A binder for this site had to cover exposed leucine and isoleucine side chains while accommodating the serines, lysines and backbone groups interspersed among them. Burying nonpolar surface is favorable, but a polar group buried alongside it needs a partner to replace the water it loses. The target was a cell wall surface anchor family domain protein from Clostridioides difficile, and the binder was a nanobody. All structures and binding outcomes described here were computed, and none was measured.

Target sequence: MKNLSKKAVILSLSLVVVSPLVHKINAQDIEKNREVRYETRKANNLENMTMEEAFPDENFRKVICDKLSILDDGNPIGISQKAIIESTKGLTLGSKSIKNLSGINYFIGLENFSCRGNNLTSLDLSSNINLKELYCNENQLTSLDLSNNRELTTLHCGENNLTT

Starting nanobody: QVQLQESGGGLVQAGGSLRLSCAASGTIVSKNVMGWYRQAPGKQREWVAGITTDGNIAYADFVKGRFTISRDNAKNTVFLQMNSLKPEDTAVYYCNRLIAGSNGELEPWGKGTQVTVSS

This is the structural model for those sequences.
Amino acid sequence: MKNLSKKAVILSLSLVVVSPLVHKINAQDIEKNREVRYETRKANNLENMTMEEAFPDENFRKVICDKLSILDDGNPIGISQKAIIESTKGLTLGSKSIKNLSGINYFIGLENFSCRGNNLTSLDLSSNINLKELYCNENQLTSLDLSNNRELTTLHCGENNLTT
Amino acid sequence: QVQLQESGGGLVQAGGSLRLSCAASGTIVSKNVMGWYRQAPGKQREWVAGITTDGNIAYADFVKGRFTISRDNAKNTVFLQMNSLKPEDTAVYYCNRLIAGSNGELEPWGKGTQVTVSS
Repeated sequence: MKNLSKKAVILSLSLVVVSPLVHKINAQDIEKNREVRYETRKANNLENMTMEEAFPDENFRKVICDKLSILDDGNPIGISQKAIIESTKGLTLGSKSIKNLSGINYFIGLENFSCRGNNLTSLDLSSNINLKELYCNENQLTSLDLSNNRELTTLHCGENNLTT
Repeated sequence: QVQLQESGGGLVQAGGSLRLSCAASGTIVSKNVMGWYRQAPGKQREWVAGITTDGNIAYADFVKGRFTISRDNAKNTVFLQMNSLKPEDTAVYYCNRLIAGSNGELEPWGKGTQVTVSS
């Protein structure tokens, strides 16, 4: 955690006060390190995103907000929320009418995942390298690339549109 | 009304251990994402650890494997086992339901429990 931990500490302070001690990172810090911040944001962008930006699908976002007690309030995701997302080992999203799982890539510690019974046409799990169990049956997937999921021991992918 | 009572703090030498407890009323610990926070004098309150309703656990980077969060649903209580304590861990420790983002404050805070680590 580079100097992002200090940004997260600032965001955590805002959790303490009703009237926000929301201190923007001062303008000089923003201006003098714009190039470096672009690279940092590319490498680790969750702390600089809102829940809507990280999880564009409203149904997916609602489930994550509910399960992890995260407010979808338009503010940047805090360090505790990021840590919880990245440390989550099990996630069940069955029958939530989800069409787009953009954001699942942030669950880098995920070992057990069910997205059964949704409206998915694609599923990118290339960042979920610790995945051991996957239930993605009852969707509309036309392909499924699990080449990065070398830890898988359980796979349920029936009732999709997969070719052979 | 949510009420939170932290206990288990005290004075301990560096390298020592303490177990903090957080007894909750007006809320059900197993039905909320619960967290531990700390605030050193002159510093901002910072998140330490969290446990979700599904039992997923996360820690701030500075914990480095030294602390363990847990809960006892029958006692409606959350714990923080703190091992290998350092003087930098000196702070008042608080528990609460996990508060998200910069605008998530509206939960009452308890009085906290003082942890003092001497060198």

Residues are numbered sequentially along each chain, without an antibody numbering scheme. In the starting model, the nanobody's V33 in CDR1 lay against target L68 and S69, and framework residue W47 rested on target S80 and A83. In CDR2, N56 touched target T88 and hydrogen-bonded to the backbone of K89, while A58 met target A83 and I84. In CDR3, L98 contacted target S80, and A100 contacted target I70 and Q81. Each design was made from the incumbent, the best sequence so far, and ranked against it for predicted binding. All mutations were in the nanobody.

The first design combined A58G in CDR2 with I99L in CDR3 and ranked far lower than the starting sequence. No reliable binding pose emerged. Glycine removed the methyl group that had rested on the target helix at A83 and I84, whereas I99 had made no consistent contact. Lost packing was a plausible cause, but the two mutations were not tested separately.

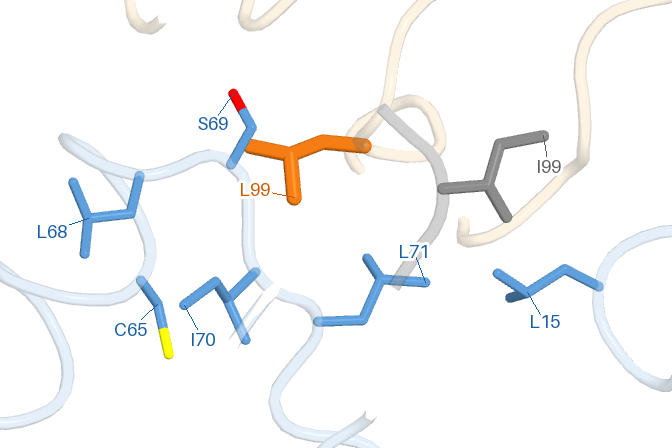
I99L is shown near target L68, S69, I70 and L71, with the variant laid onto the earlier pose; in the close-ups, old side chains are gray, new ones orange and target residues blue. Only one of the repeated predictions is pictured each time, with dashes for its possible hydrogen bonds; the discussion ignores those that don't recur across predictions.

T52I and T53I in CDR2, together with L98Y in CDR3, ranked far lower. The model could not place this binder with confidence. Both threonines had grazed target K67, with T52 also near L68 and I84, and L98 had lain against target S80. All three replacements were larger, so crowding was possible, though no single one could be blamed.

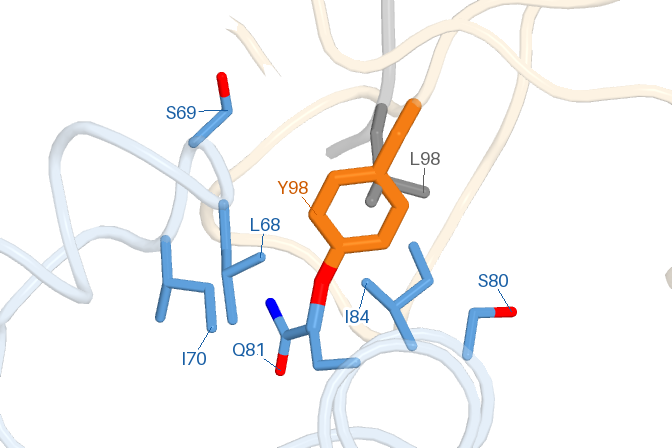
L98Y is shown with target L68, S69, I70, S80, Q81 and I84.

With V33E in CDR1 and L98F and G104S in CDR3, the ranking stayed about level. In a shifted pose, E33 gave up valine's contact with target L68 but hydrogen-bonded to S69, and F98 lay against target I84 instead of S80. Position 104 remained out of steady contact, while the nanobody's A100 and G101 picked up interactions with target S80. Gains and losses may have balanced, and the starting sequence remained the incumbent.

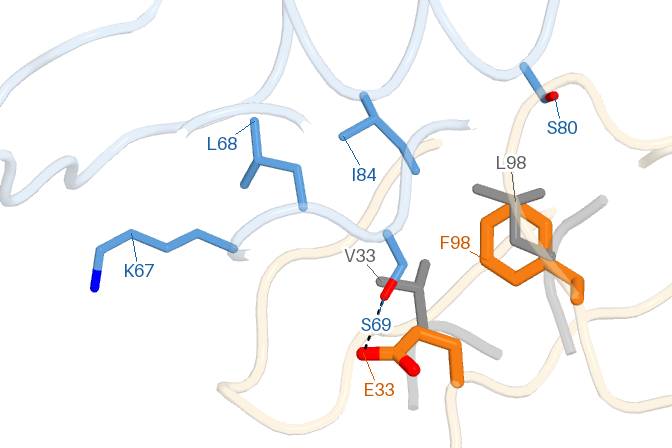
V33E and L98F are shown with target K67, L68, S69, S80 and I84.

A design carrying T52L in CDR2 and G101A and S102K in CDR3 ranked far lower. It yielded no trustworthy pose. The original residues had made only glancing contacts, G101 with target P76 and Q81 and S102 with target N75. This was another enlargement at position 52, but the added methyl at 101 or the lysine at 102 could also have been responsible.

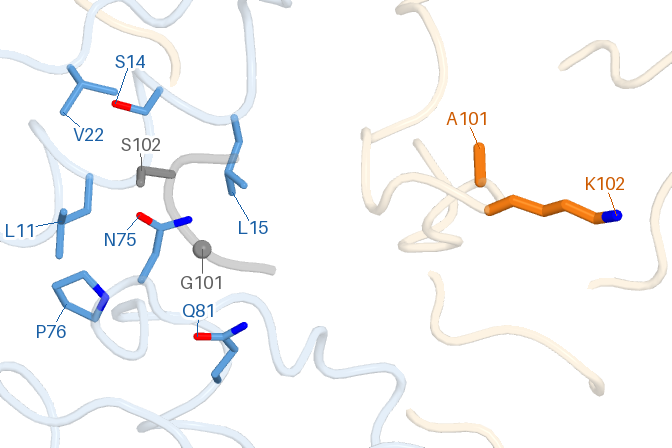
S102K and G101A are shown near target N75, P76 and Q81, with the variant laid onto the earlier pose.

S102A alone left the ranking essentially unchanged and was not kept. The pose moved, and a faint contact with target N75 became an equally faint one with D73. The serine hydroxyl apparently contributed little in the starting design.

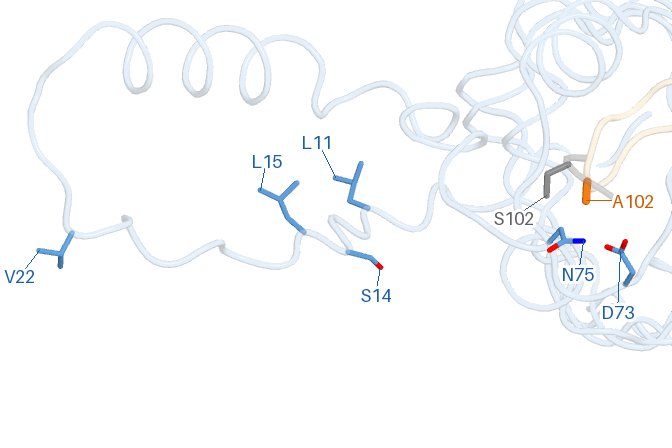
S102A is shown with nearby target residues, including D73 and N75.

The CDR3 pair E105P and L106P ranked higher and became the incumbent. Neither position touched the target consistently, before or after, but the pose shifted and the nanobody's S102 gained a hydrogen bond to target D73. In this model the backbone of A100 also bonded to the backbones of target S69 and L71. Proline restricts backbone rotation, so the pair may have held CDR3 in a shape that suited the site.

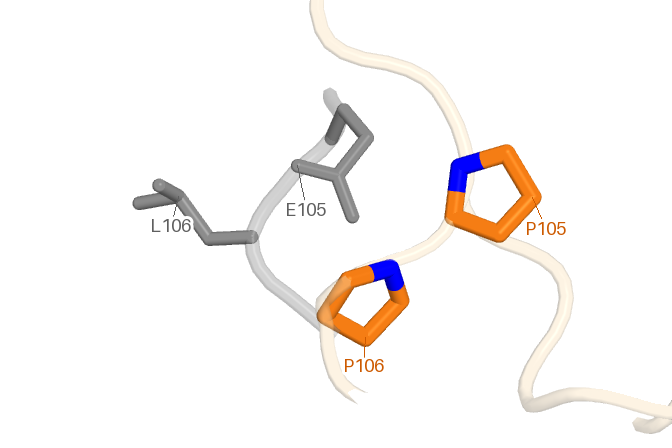
E105P and L106P are shown with the old binder laid onto the new pose and no target residue close enough to draw.

Adding N32Y in CDR1 while reverting one proline through P105E gave a design that ranked lower. The tyrosine only brushed target S69, where asparagine had made no steady contact, and position 105 stayed clear of the target. The binder shifted, losing the bonds from A100 to target L71 and from S102 to target D73. This fitted a shaping role for P105, although the tyrosine could equally have disturbed the pose.

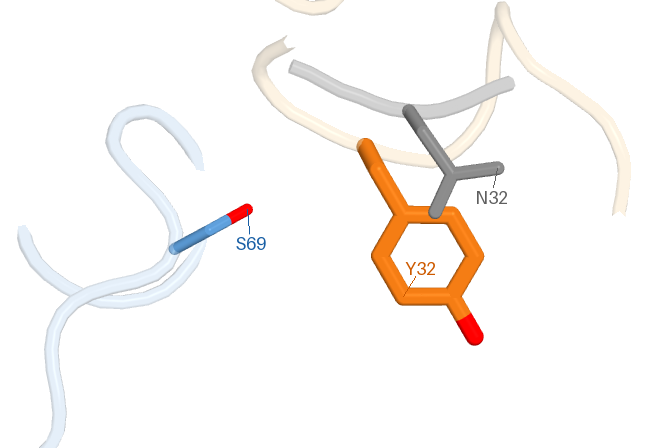
N32Y is shown beside target S69.

K31L, a single mutation in CDR1, ranked lower. Neither lysine nor leucine made a lasting contact, yet the pose changed and A100 lost its backbone bonds to target S69 and L71. The effect seemed indirect, and the contacts did not reveal its cause.

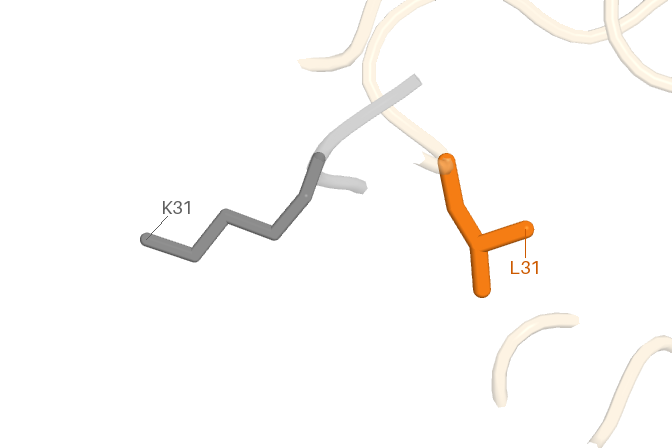
K31L is shown with the old binder laid onto the new pose and no target residue within drawing range.

V33E returned alongside the CDR3 mutations I99S and A100N, and the design ranked far lower. No dependable pose was found. In the incumbent, V33 had covered target L68 and S69, I99 had leaned on L71, and A100 had touched I70 and Q81. Making all three polar may have stripped too much cover from this largely nonpolar stretch. V33E had been tolerated in a different combination, so it could not simply be held responsible.

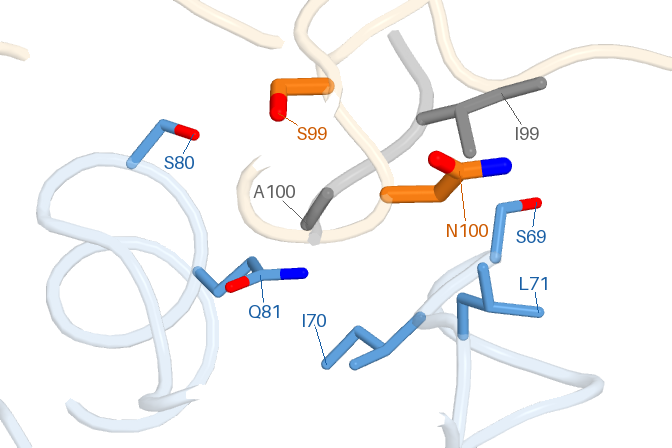
A100N and I99S are shown with target S69, I70, L71, S80 and Q81.

The design with S102L ranked lower. Serine had by now been hydrogen-bonding to target D73 and N75, which a leucine side chain cannot do, and the replacement settled against target P76. As the pose shifted, I99 lost target L71, and A100 lost both its contact with I70 and its bond to S69. Once position 102 had polar partners, a large nonpolar group appeared to be a poor exchange.

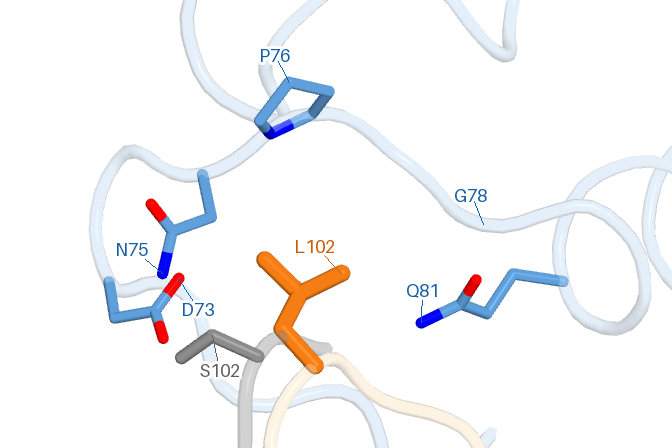
S102L is shown with target D73, N75, P76, G78 and Q81.

I57K in CDR2, combined with A100N and S102R in CDR3, ranked higher, and all three passed into the new incumbent. The contacts did not explain the gain. K57 skimmed target S87 as isoleucine had, N100 retained only the contact with target Q81, and R102 lay against target N75 without serine's hydrogen bonds. The pose shifted, and I99 left target L71. None of the three mutations could be credited individually.

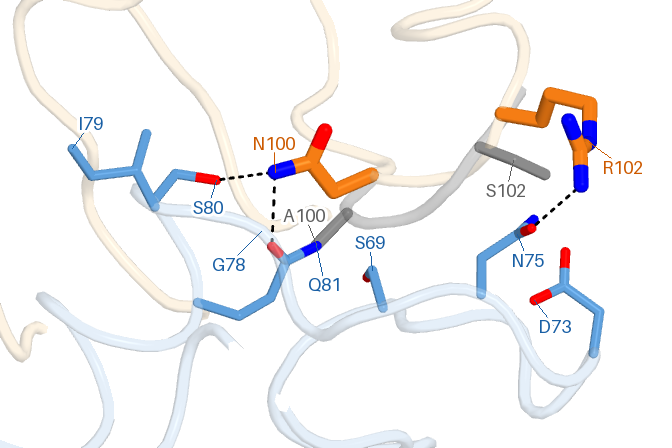
A100N and S102R are shown among target residues including S69, D73, N75 and Q81.

N56D in CDR2 ranked higher and was carried forward. Aspartate preserved the hydrogen bond to the backbone of target K89 and now lay against that residue rather than T88, while the nanobody's W47 gained contact with target I79. A carboxylate is a good acceptor for a backbone NH, and the nearby lysine may have favored its charge, although no salt bridge between them was seen.

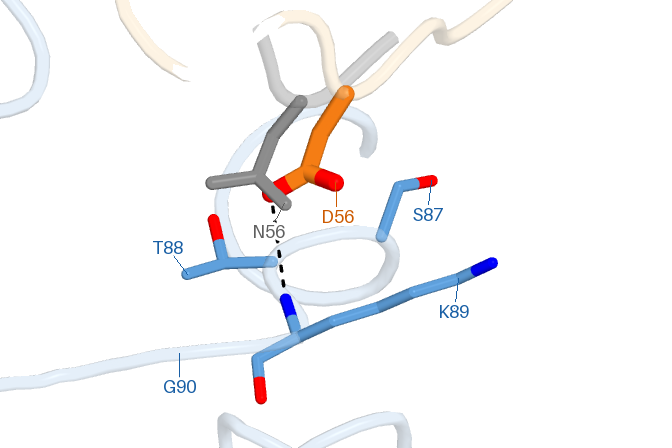
N56D is shown with target S87, T88, K89 and G90.

T52S in CDR2 ranked far lower. In the incumbent, threonine had sat against target I84, and removing just its methyl group left no credible pose. The branched side chain probably filled a small space or steadied the loop. The earlier designs with isoleucine or leucine here were consistent with a tight size requirement, though both had carried other mutations.

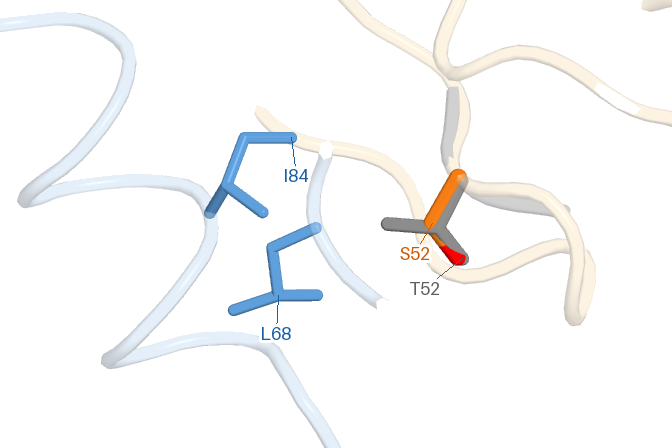
T52S is shown near target L68 and I84, with the variant laid onto the earlier pose.

The reversion N100A in CDR3 ranked about the same, so asparagine stayed. Where N100 had only grazed target S69, L71 and Q81, alanine restored both backbone hydrogen bonds and the packing against I70 and Q81. Those extra contacts brought no clear predicted benefit, which suggested that they were dispensable in this background and that A100N had not driven the earlier gain.

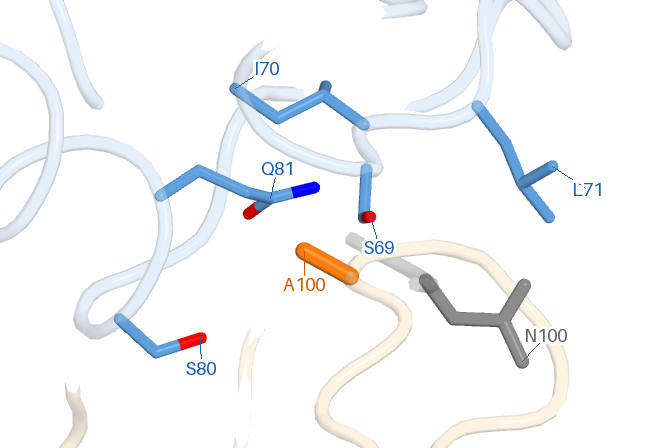
N100A is shown with target S69, I70, L71, S80 and Q81.

R102D in CDR3 ranked higher and took over as the incumbent. Arginine had made only marginal contact with target P76 and G78. Aspartate nestled against target G78 and I79, hydrogen-bonded to the backbones of I79 and S80, and made further bonds to S80 through both its side chain and its backbone. The nanobody's K57 also gained a backbone hydrogen bond to target S87. Target I79 and S80 lie at the start of a helix, where free NH groups and a partial positive charge suit a short acidic side chain, so D102 probably acted as a helix cap.

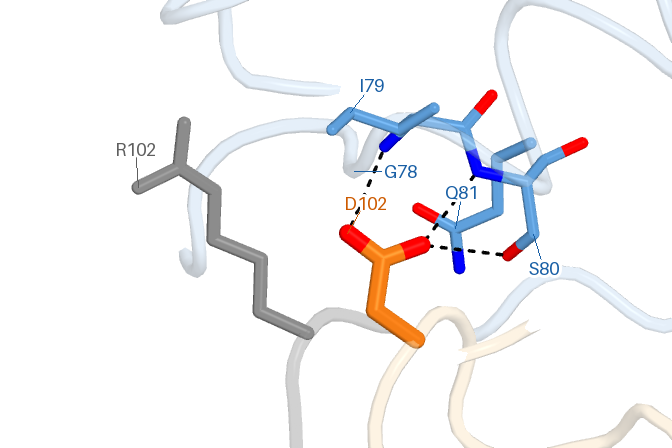
R102D is shown with target G78, I79, S80 and Q81, with the old binder laid onto the new pose.

This design was the best overall and ranked far higher than the start, with a confidently predicted interface. It carried N56D, I57K, A100N, S102D, E105P and L106P.

Final nanobody: QVQLQESGGGLVQAGGSLRLSCAASGTIVSKNVMGWYRQAPGKQREWVAGITTDGDKAYADFVKGRFTISRDNAKNTVFLQMNSLKPEDTAVYYCNRLINGDNGPPEPWGKGTQVTVSS

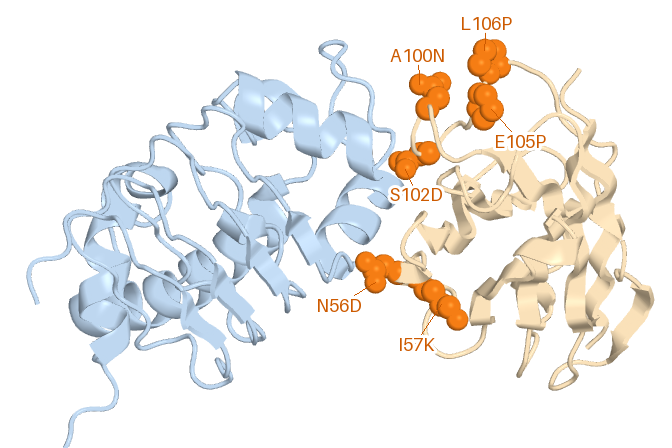
The whole final complex is shown with the target in pale blue, the binder in pale orange and the side chains that differ from the start as orange spheres.

The predictions favored a binder that covered the target helix from I79 to I84 with W47, T52, A58 and L98, and reached target L68 and S69 with V33. Position 52 called for threonine, with its methyl group against I84. Aspartates served the polar edges: D102 at the start of the helix, D56 at the backbone of target K89, and the original D54 in a salt bridge with target K67. The backbone of K57 added a bond to target S87. The proline pair at 105 and 106 was favored without touching the target, and position 100 accepted either alanine or asparagine.

The predictions argued against serine at 52 and leucine at 31 or 102. With less certainty, because the mutations came in groups, they also disfavored bulkier residues at 52, glycine at 58, and making 33, 99 and 100 polar together.